Editing a minibinder against a DUF6884 protein

The target is the DUF6884 domain-containing protein from Herbaspirillum huttiense.

Target sequence: MKVALIACCGAKLSGPAPAHQLYQSALFKKSRQYAETFCDEFAILSAKHGLVLADQLIDPYDVTLTEMTAAGRREWAGLVMAQLMDRWPLYREPVHFVFLAGANYRDNLMRMLFAAKETISTASVPVEVSVPMQGMAIGHQLQWLGQQIKLCPSPRSLLA

Starting binder: MDSFLEAVERLLDSGKLSAEQLLFLLLFLFEAYVDNIDEEKDKEVEKLLERFAKIFGPSDNDYIKEQAKYYIKRFSRSRRRSRRR

This is the structural model for those sequences.
Amino acid sequence: MKVALIACCGAKLSGPAPAHQLYQSALFKKSRQYAETFCDEFAILSAKHGLVLADQLIDPYDVTLTEMTAAGRREWAGLVMAQLMDRWPLYREPVHFVFLAGANYRDNLMRMLFAAKETISTASVPVEVSVPMQGMAIGHQLQWLGQQIKLCPSPRSLLA
Amino acid sequence: MDSFLEAVERLLDSGKLSAEQLLFLLLFLFEAYVDNIDEEKDKEVEKLLERFAKIFGPSDNDYIKEQAKYYIKRFSRSRRRSRRR
């Protein structure tokens, strides 16, 4: 199973909405479209709410991980890892996480996933990780996402 | 939404986690706090480590038991070093 993890950024609706509708930025919309095309499921990494499922109703808030201390980002990552473990059958069935998220959102999560993989690697249930836009500035990310979607369009992405 | 420590406690209270999932929860706790922990949270973590030790002590799975002992021991040493800084 392939799961995209999308960090929220940019403008949001002013009131409560399902998470997949809350974020209005071009980067989010293209990231969601990429996830709908190439992944089985996606979830959102929210600085305020942690791991948020696409249909989950959440309030808008104006908090980012860049405002947190390094210790705060580690605590946030611990919470998200607990939520991931509760939602997906980590270490029972193969799961591939695709990070569509900046370093502040992904670094501690990847470290914890790697540590967990090392702990159970002899038990044979893989968790795979990819960061397809690693090292790209935001303009390059938008261009790259657009190119990937054009190469393998889904019926839903063609209507957007 | 729960804080991380509240989420850990809730998951432990649920009784639903497998032995592997309990070990991962201990690992995530370690990775979150190994480098720095404030005094308020240090007491909460200590209580959680005692709960983990009680859970894994009677375990029949030697691998998981030894991994849990390893992380509890490393965590305790790391917490002492952090407080000295």

Every structure and binding outcome here comes from computation, not measurement.

Problem, round 1. Does K41A/Y71E make the starting design, our first baseline, a better or a worse predicted binder?

Solution. A far worse one, with no reliable placement on the target. In the baseline, binder K41 forms a salt bridge with target E75, and binder Y71 hydrogen-bonds to target T119. Alanine cannot keep the bridge, and glutamate replaces a long aromatic side chain with a shorter, charged one. Either could be responsible.

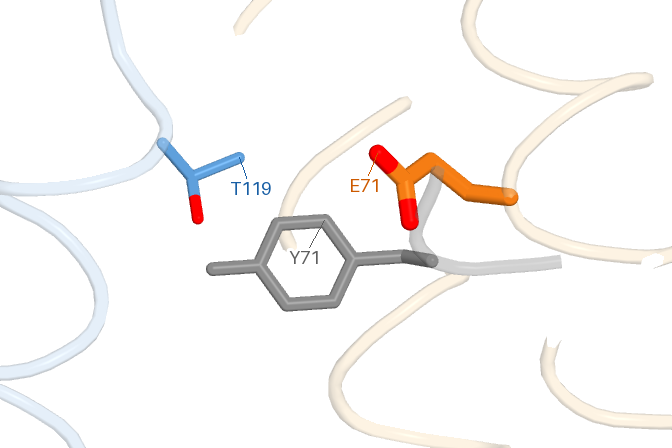
Y71E near target T119, with the old side chain gray, the new one orange and target residues blue. Each close-up shows one of several predicted models, with close polar atoms joined by dashes; only those that persist from model to model count as bonds in the text.

Problem, round 2. Does A32P/Y71F bring stronger predicted binding than the baseline?

Solution. No, predicted binding weakens greatly. The binder shifts, neither new residue holds a consistent contact, and binder L27 leaves target A115 and A116. Proline may distort the second helix, where A32 only grazed the target, while phenylalanine lacks the hydroxyl that bonded to target T119.

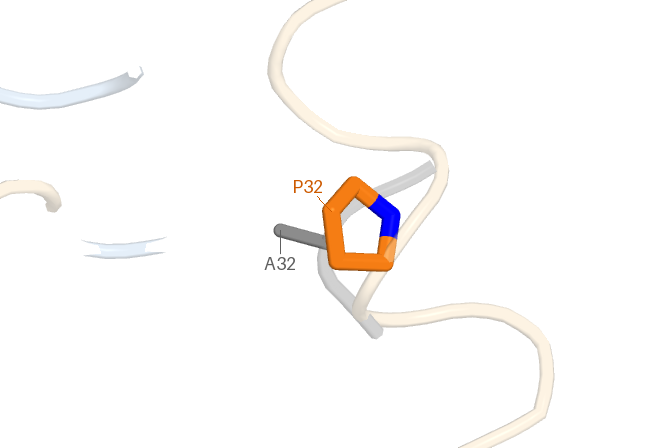
A32P, with the old binder overlaid on the new pose and no target residue near enough to draw.

Problem, round 3. Is D35E/N36T a predicted improvement over the baseline?

Solution. Yes, and it becomes the baseline. Both loop residues previously just brushed target R74. Now E35 forms a salt bridge with that arginine, while T36 hydrogen-bonds to it and rests against target A71. Together they probably anchor a loosely engaged loop.

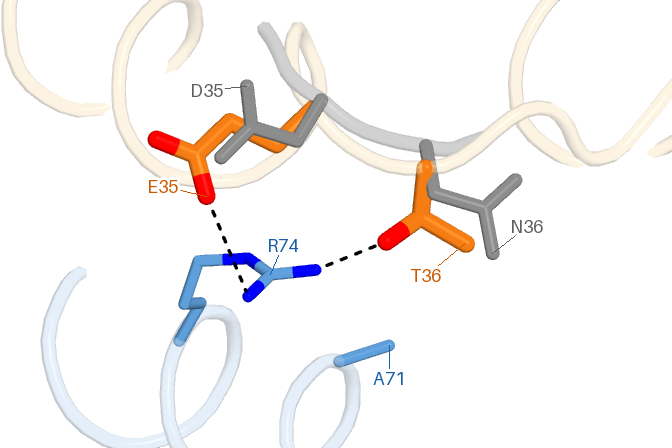
D35E and N36T beside target A71 and R74.

Problem, round 4. Would swapping the baseline for L25Y/E31K improve our predicted hit?

Solution. No, it is a large setback, leaving no trustworthy model of the complex. Binder E31, in the second helix, had paired with target R111, so lysine would set positive against positive. Tyrosine may also crowd the spot where L25 lightly met target A82.

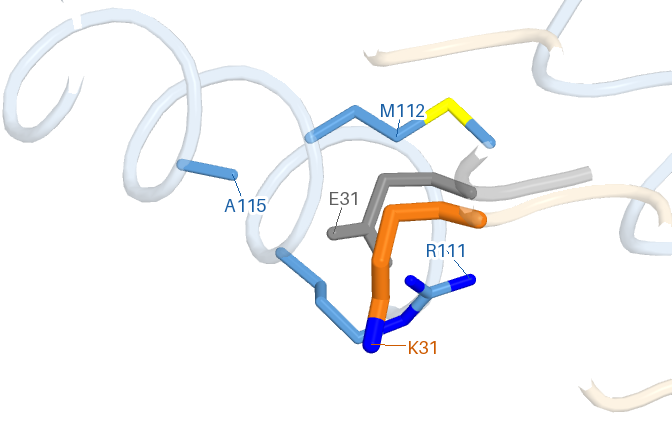
E31K in an overlay with target R111, M112 and A115.

Problem, round 5. Is T36D/Y63R predicted to harm or help the complex?

Solution. To harm it. Binder D36 gains a salt bridge with target R74 but gives up threonine's contact with A71. In the binder's fourth helix, Y63 had lain against target T119 and I120 and bonded to the T119 backbone, whereas R63 only skims target T122. These losses seem to outweigh the new charge pair.

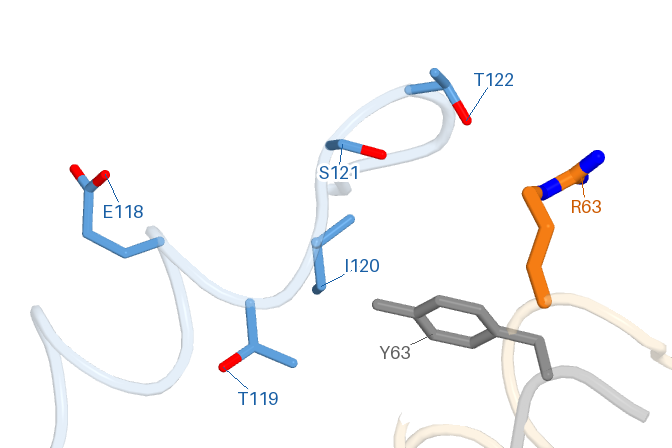
Y63R beside target E118, T119, I120, S121 and T122.

Problem, round 6. Does A7L/E31Y make a better or a worse predicted binder?

Solution. Neither; it stays comparable, and the baseline is kept. Leucine in the first helix reaches target L79 more fully than alanine did. Y31 gives up the salt bridge but lies along target R111, M112 and A115. Meanwhile binder E35 pairs with R111, which may compensate.

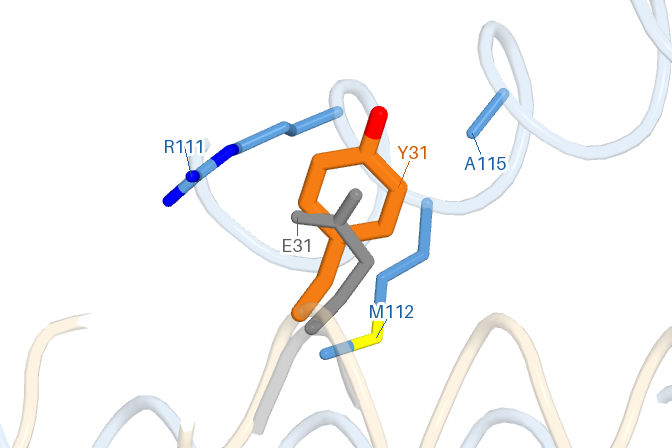
E31Y beside target R111, M112 and A115.

Problem, round 7. Does M1W/L27Y/F28S strengthen predicted binding?

Solution. No, it weakens sharply, and the binder's position becomes uncertain. In the second helix, F28 had covered target M81 and M112, and L27 had met target A115 and A116. Serine would leave the methionines poorly covered, and tyrosine may be too bulky against the alanines. Tryptophan also replaces the terminal methionine that touched target H49, so no single cause stands out.

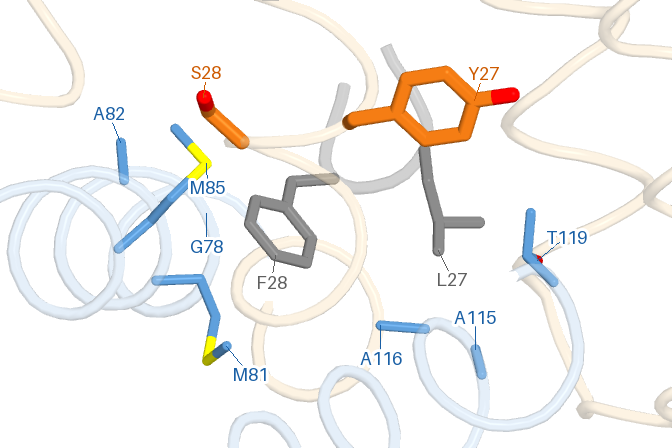
F28S and L27Y in an overlay with target G78, M81, A82, M85, A115, A116 and T119.

Problem, round 8. Is F4A/L27I/Q67K a predicted improvement?

Solution. Yes, and all three edits join the baseline. A4 keeps the first helix against target G78 and L79, as phenylalanine did. Its smaller size may let that helix settle, since binder L11 now reaches target A82 and D86. I27 retains target A115 and trades A116 for T119, which K67 touches as glutamine did. Binder E20 gains a hydrogen bond to target S124. Binder Y71 loses its bond to T119, so that bond appears dispensable. No edit can take sole credit.

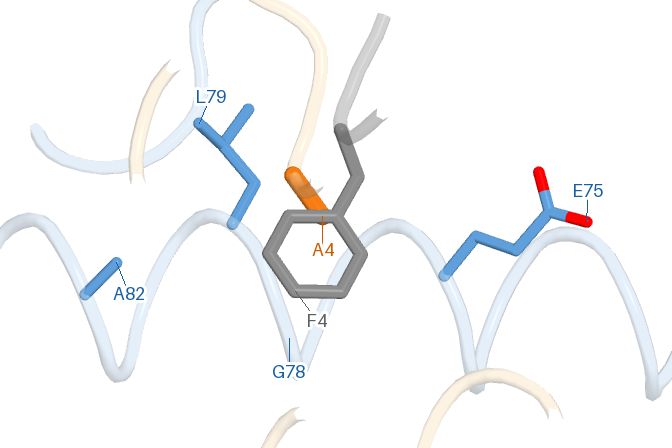
F4A beside target E75, G78, L79 and A82.

Problem, round 9. Would adopting L11H/L25F/E31Q improve our predicted hit?

Solution. No, it is a major setback. Binder H11 hydrogen-bonds to target D86 and the A82 backbone, where leucine made nonpolar contact, and F25 keeps leucine's partners, target A82 and M85. Q31 reduces the salt bridge with target R111 to a hydrogen bond. Binder E20 and Q21 also lose their bonds to target S124 and the L90 backbone. The new hydrogen bonds apparently cannot repay these losses.

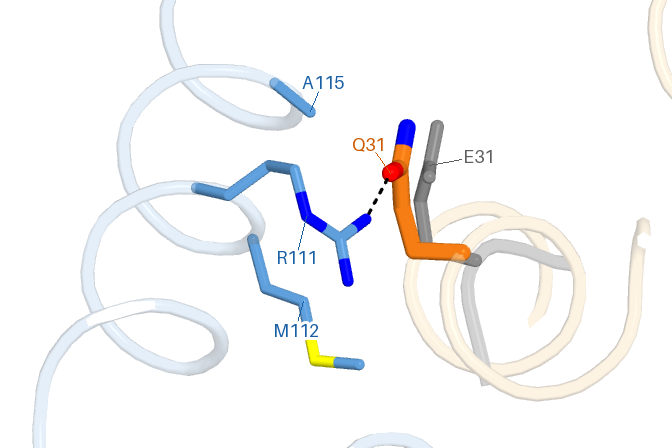
E31Q beside target R111, M112 and A115.

Problem, round 10. Is A4V/E31Q predicted to be harmful or helpful?

Solution. Very harmful; no dependable arrangement emerges. Valine adds a branch where binder A4 sat against target G78 and L79, and glutamine again removes the charge facing target R111. With rounds 4, 6 and 9, this suggests that R111 wants an acidic partner, though position 31 is never edited alone.

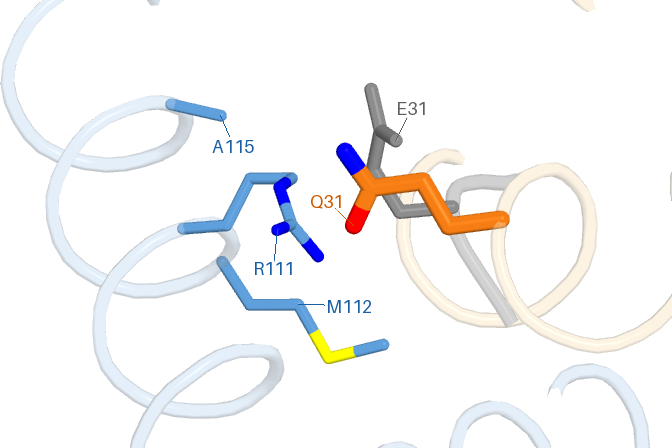
E31Q shown with target R111, M112 and A115.

Problem, round 11. Does S3G/A4W/F24V make a better or a worse predicted binder?

Solution. A much worse one. Binder G3, like serine, hardly meets target L79, and W4 keeps L79 but loses G78. In the second helix, F24 had spanned target Y91, A116, T119 and I120. Valine keeps the first two and adds M85, but seems too short to cover the whole patch.

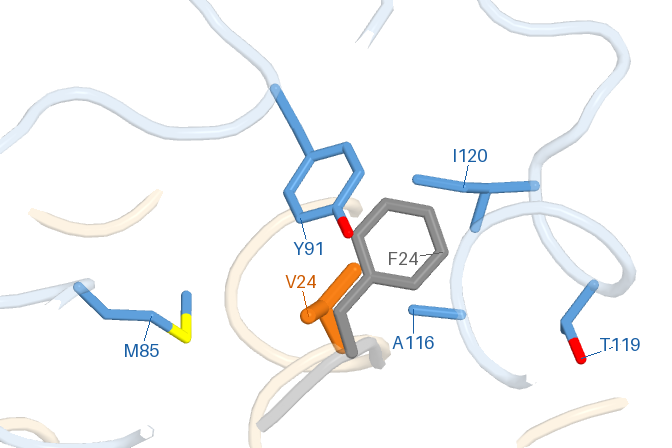
F24V among target M85, Y91, A116, T119 and I120.

Problem, round 12. Does K16E/E35D bring stronger predicted binding?

Solution. No, far weaker. Binder loop residue K16 had held target D86 through a salt bridge and a backbone hydrogen bond. Glutamate, probably repelled, loses both and only grazes target R92. The shorter D35 still pairs with target R74 but fits against it less closely, and binder T36 leaves target A71.

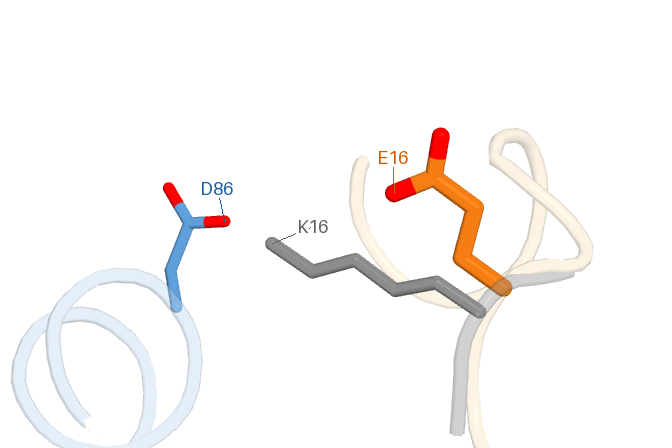
K16E near target D86.

Problem, round 13. Is I27T/F28Y a predicted improvement?

Solution. No, it is a step backward. The smaller, polar T27 loses isoleucine's hold on target A115 and T119, a plausible cost. Y28 keeps phenylalanine's contacts and adds a hydrogen bond to target Y91, so its contacts show no obvious penalty. Binder T36 also lets go of target A71 and R74.

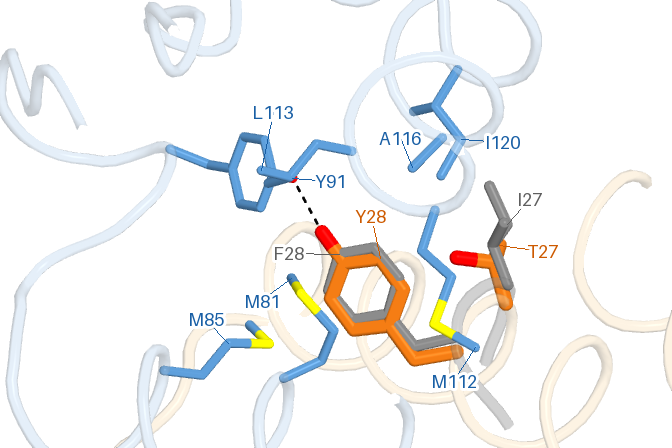
F28Y and I27T among target M81, M85, Y91, M112, L113, A116 and I120.

Problem, round 14. Would switching to L22A/Y33T improve our predicted hit?

Solution. No, it is a severe setback, with no credible bound position. Both edits lie in the second helix. Binder Y33 had leaned on target E75, which threonine may not reach. L22 had no regular target contact, so any cost there may come through the binder's own fold.

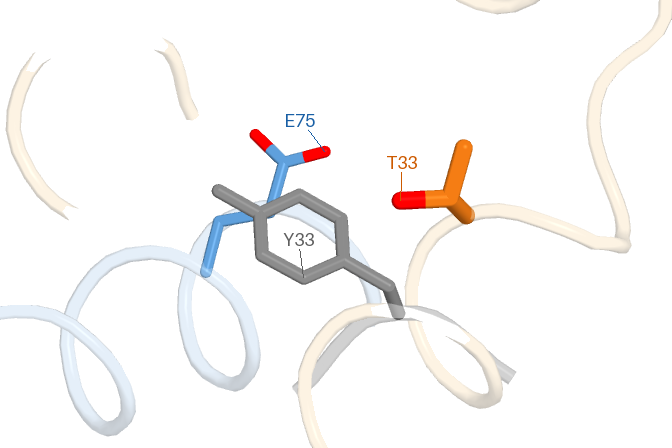
Y33T near target E75.

Problem, round 15. Is A4E/L11I/F24M predicted to harm or help the complex?

Solution. To harm it greatly. Binder E4 loses target G78 and brings a negative charge close to target E75, probably causing repulsion. I11 keeps target A82 but loses D86. M24 retains much of phenylalanine's patch, exchanging target T119 for M85 and L90, while binder E20 and Q21 again lose their hydrogen bonds.

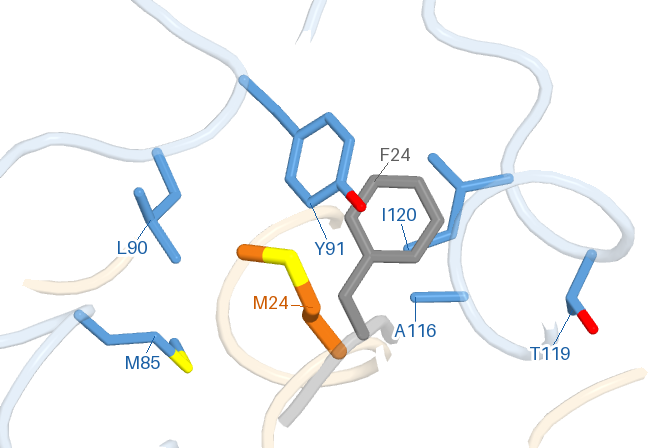
F24M among target M85, L90, Y91, A116, T119 and I120.

The best design is the round 8 baseline, carrying F4A/L27I/D35E/N36T/Q67K. It is predicted to bind far better than the start, with a confidently modelled interface.

Final binder: MDSALEAVERLLDSGKLSAEQLLFLLIFLFEAYVETIDEEKDKEVEKLLERFAKIFGPSDNDYIKEKAKYYIKRFSRSRRRSRRR

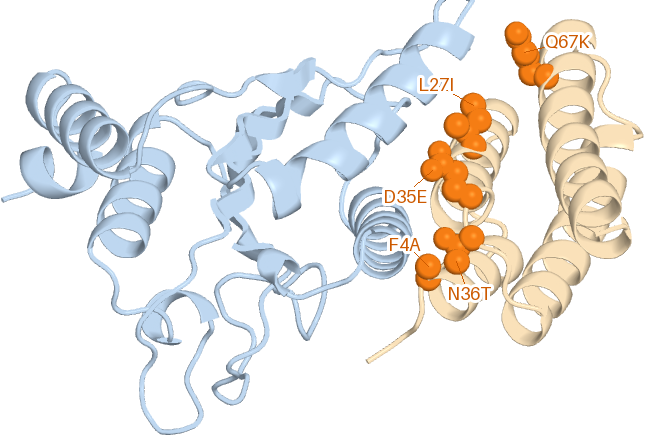
The whole final complex, with the target pale blue, the binder pale orange and side chains changed from the start as orange spheres.

The predictions favor a nonpolar center, though every lesson here comes from combined edits. Binder F24 and F28 cover the target surface around M81, M85, Y91, M112, A116 and I120, supported by aliphatic L11, L25 and I27. A small alanine suits binder position 4, facing target G78 and L79. Binder tyrosines 33 and 63 rest against target E75 and T119, respectively.

Around that center, the predictions favor complementary charges: binder E31 for target R111, binder E35 with T36 for target R74, and binder K16 and K41 for target D86 and E75. They disfavor like charges at these sites, shrinking the central side chains, proline in the second helix, and trading snug contacts for an extra polar bond.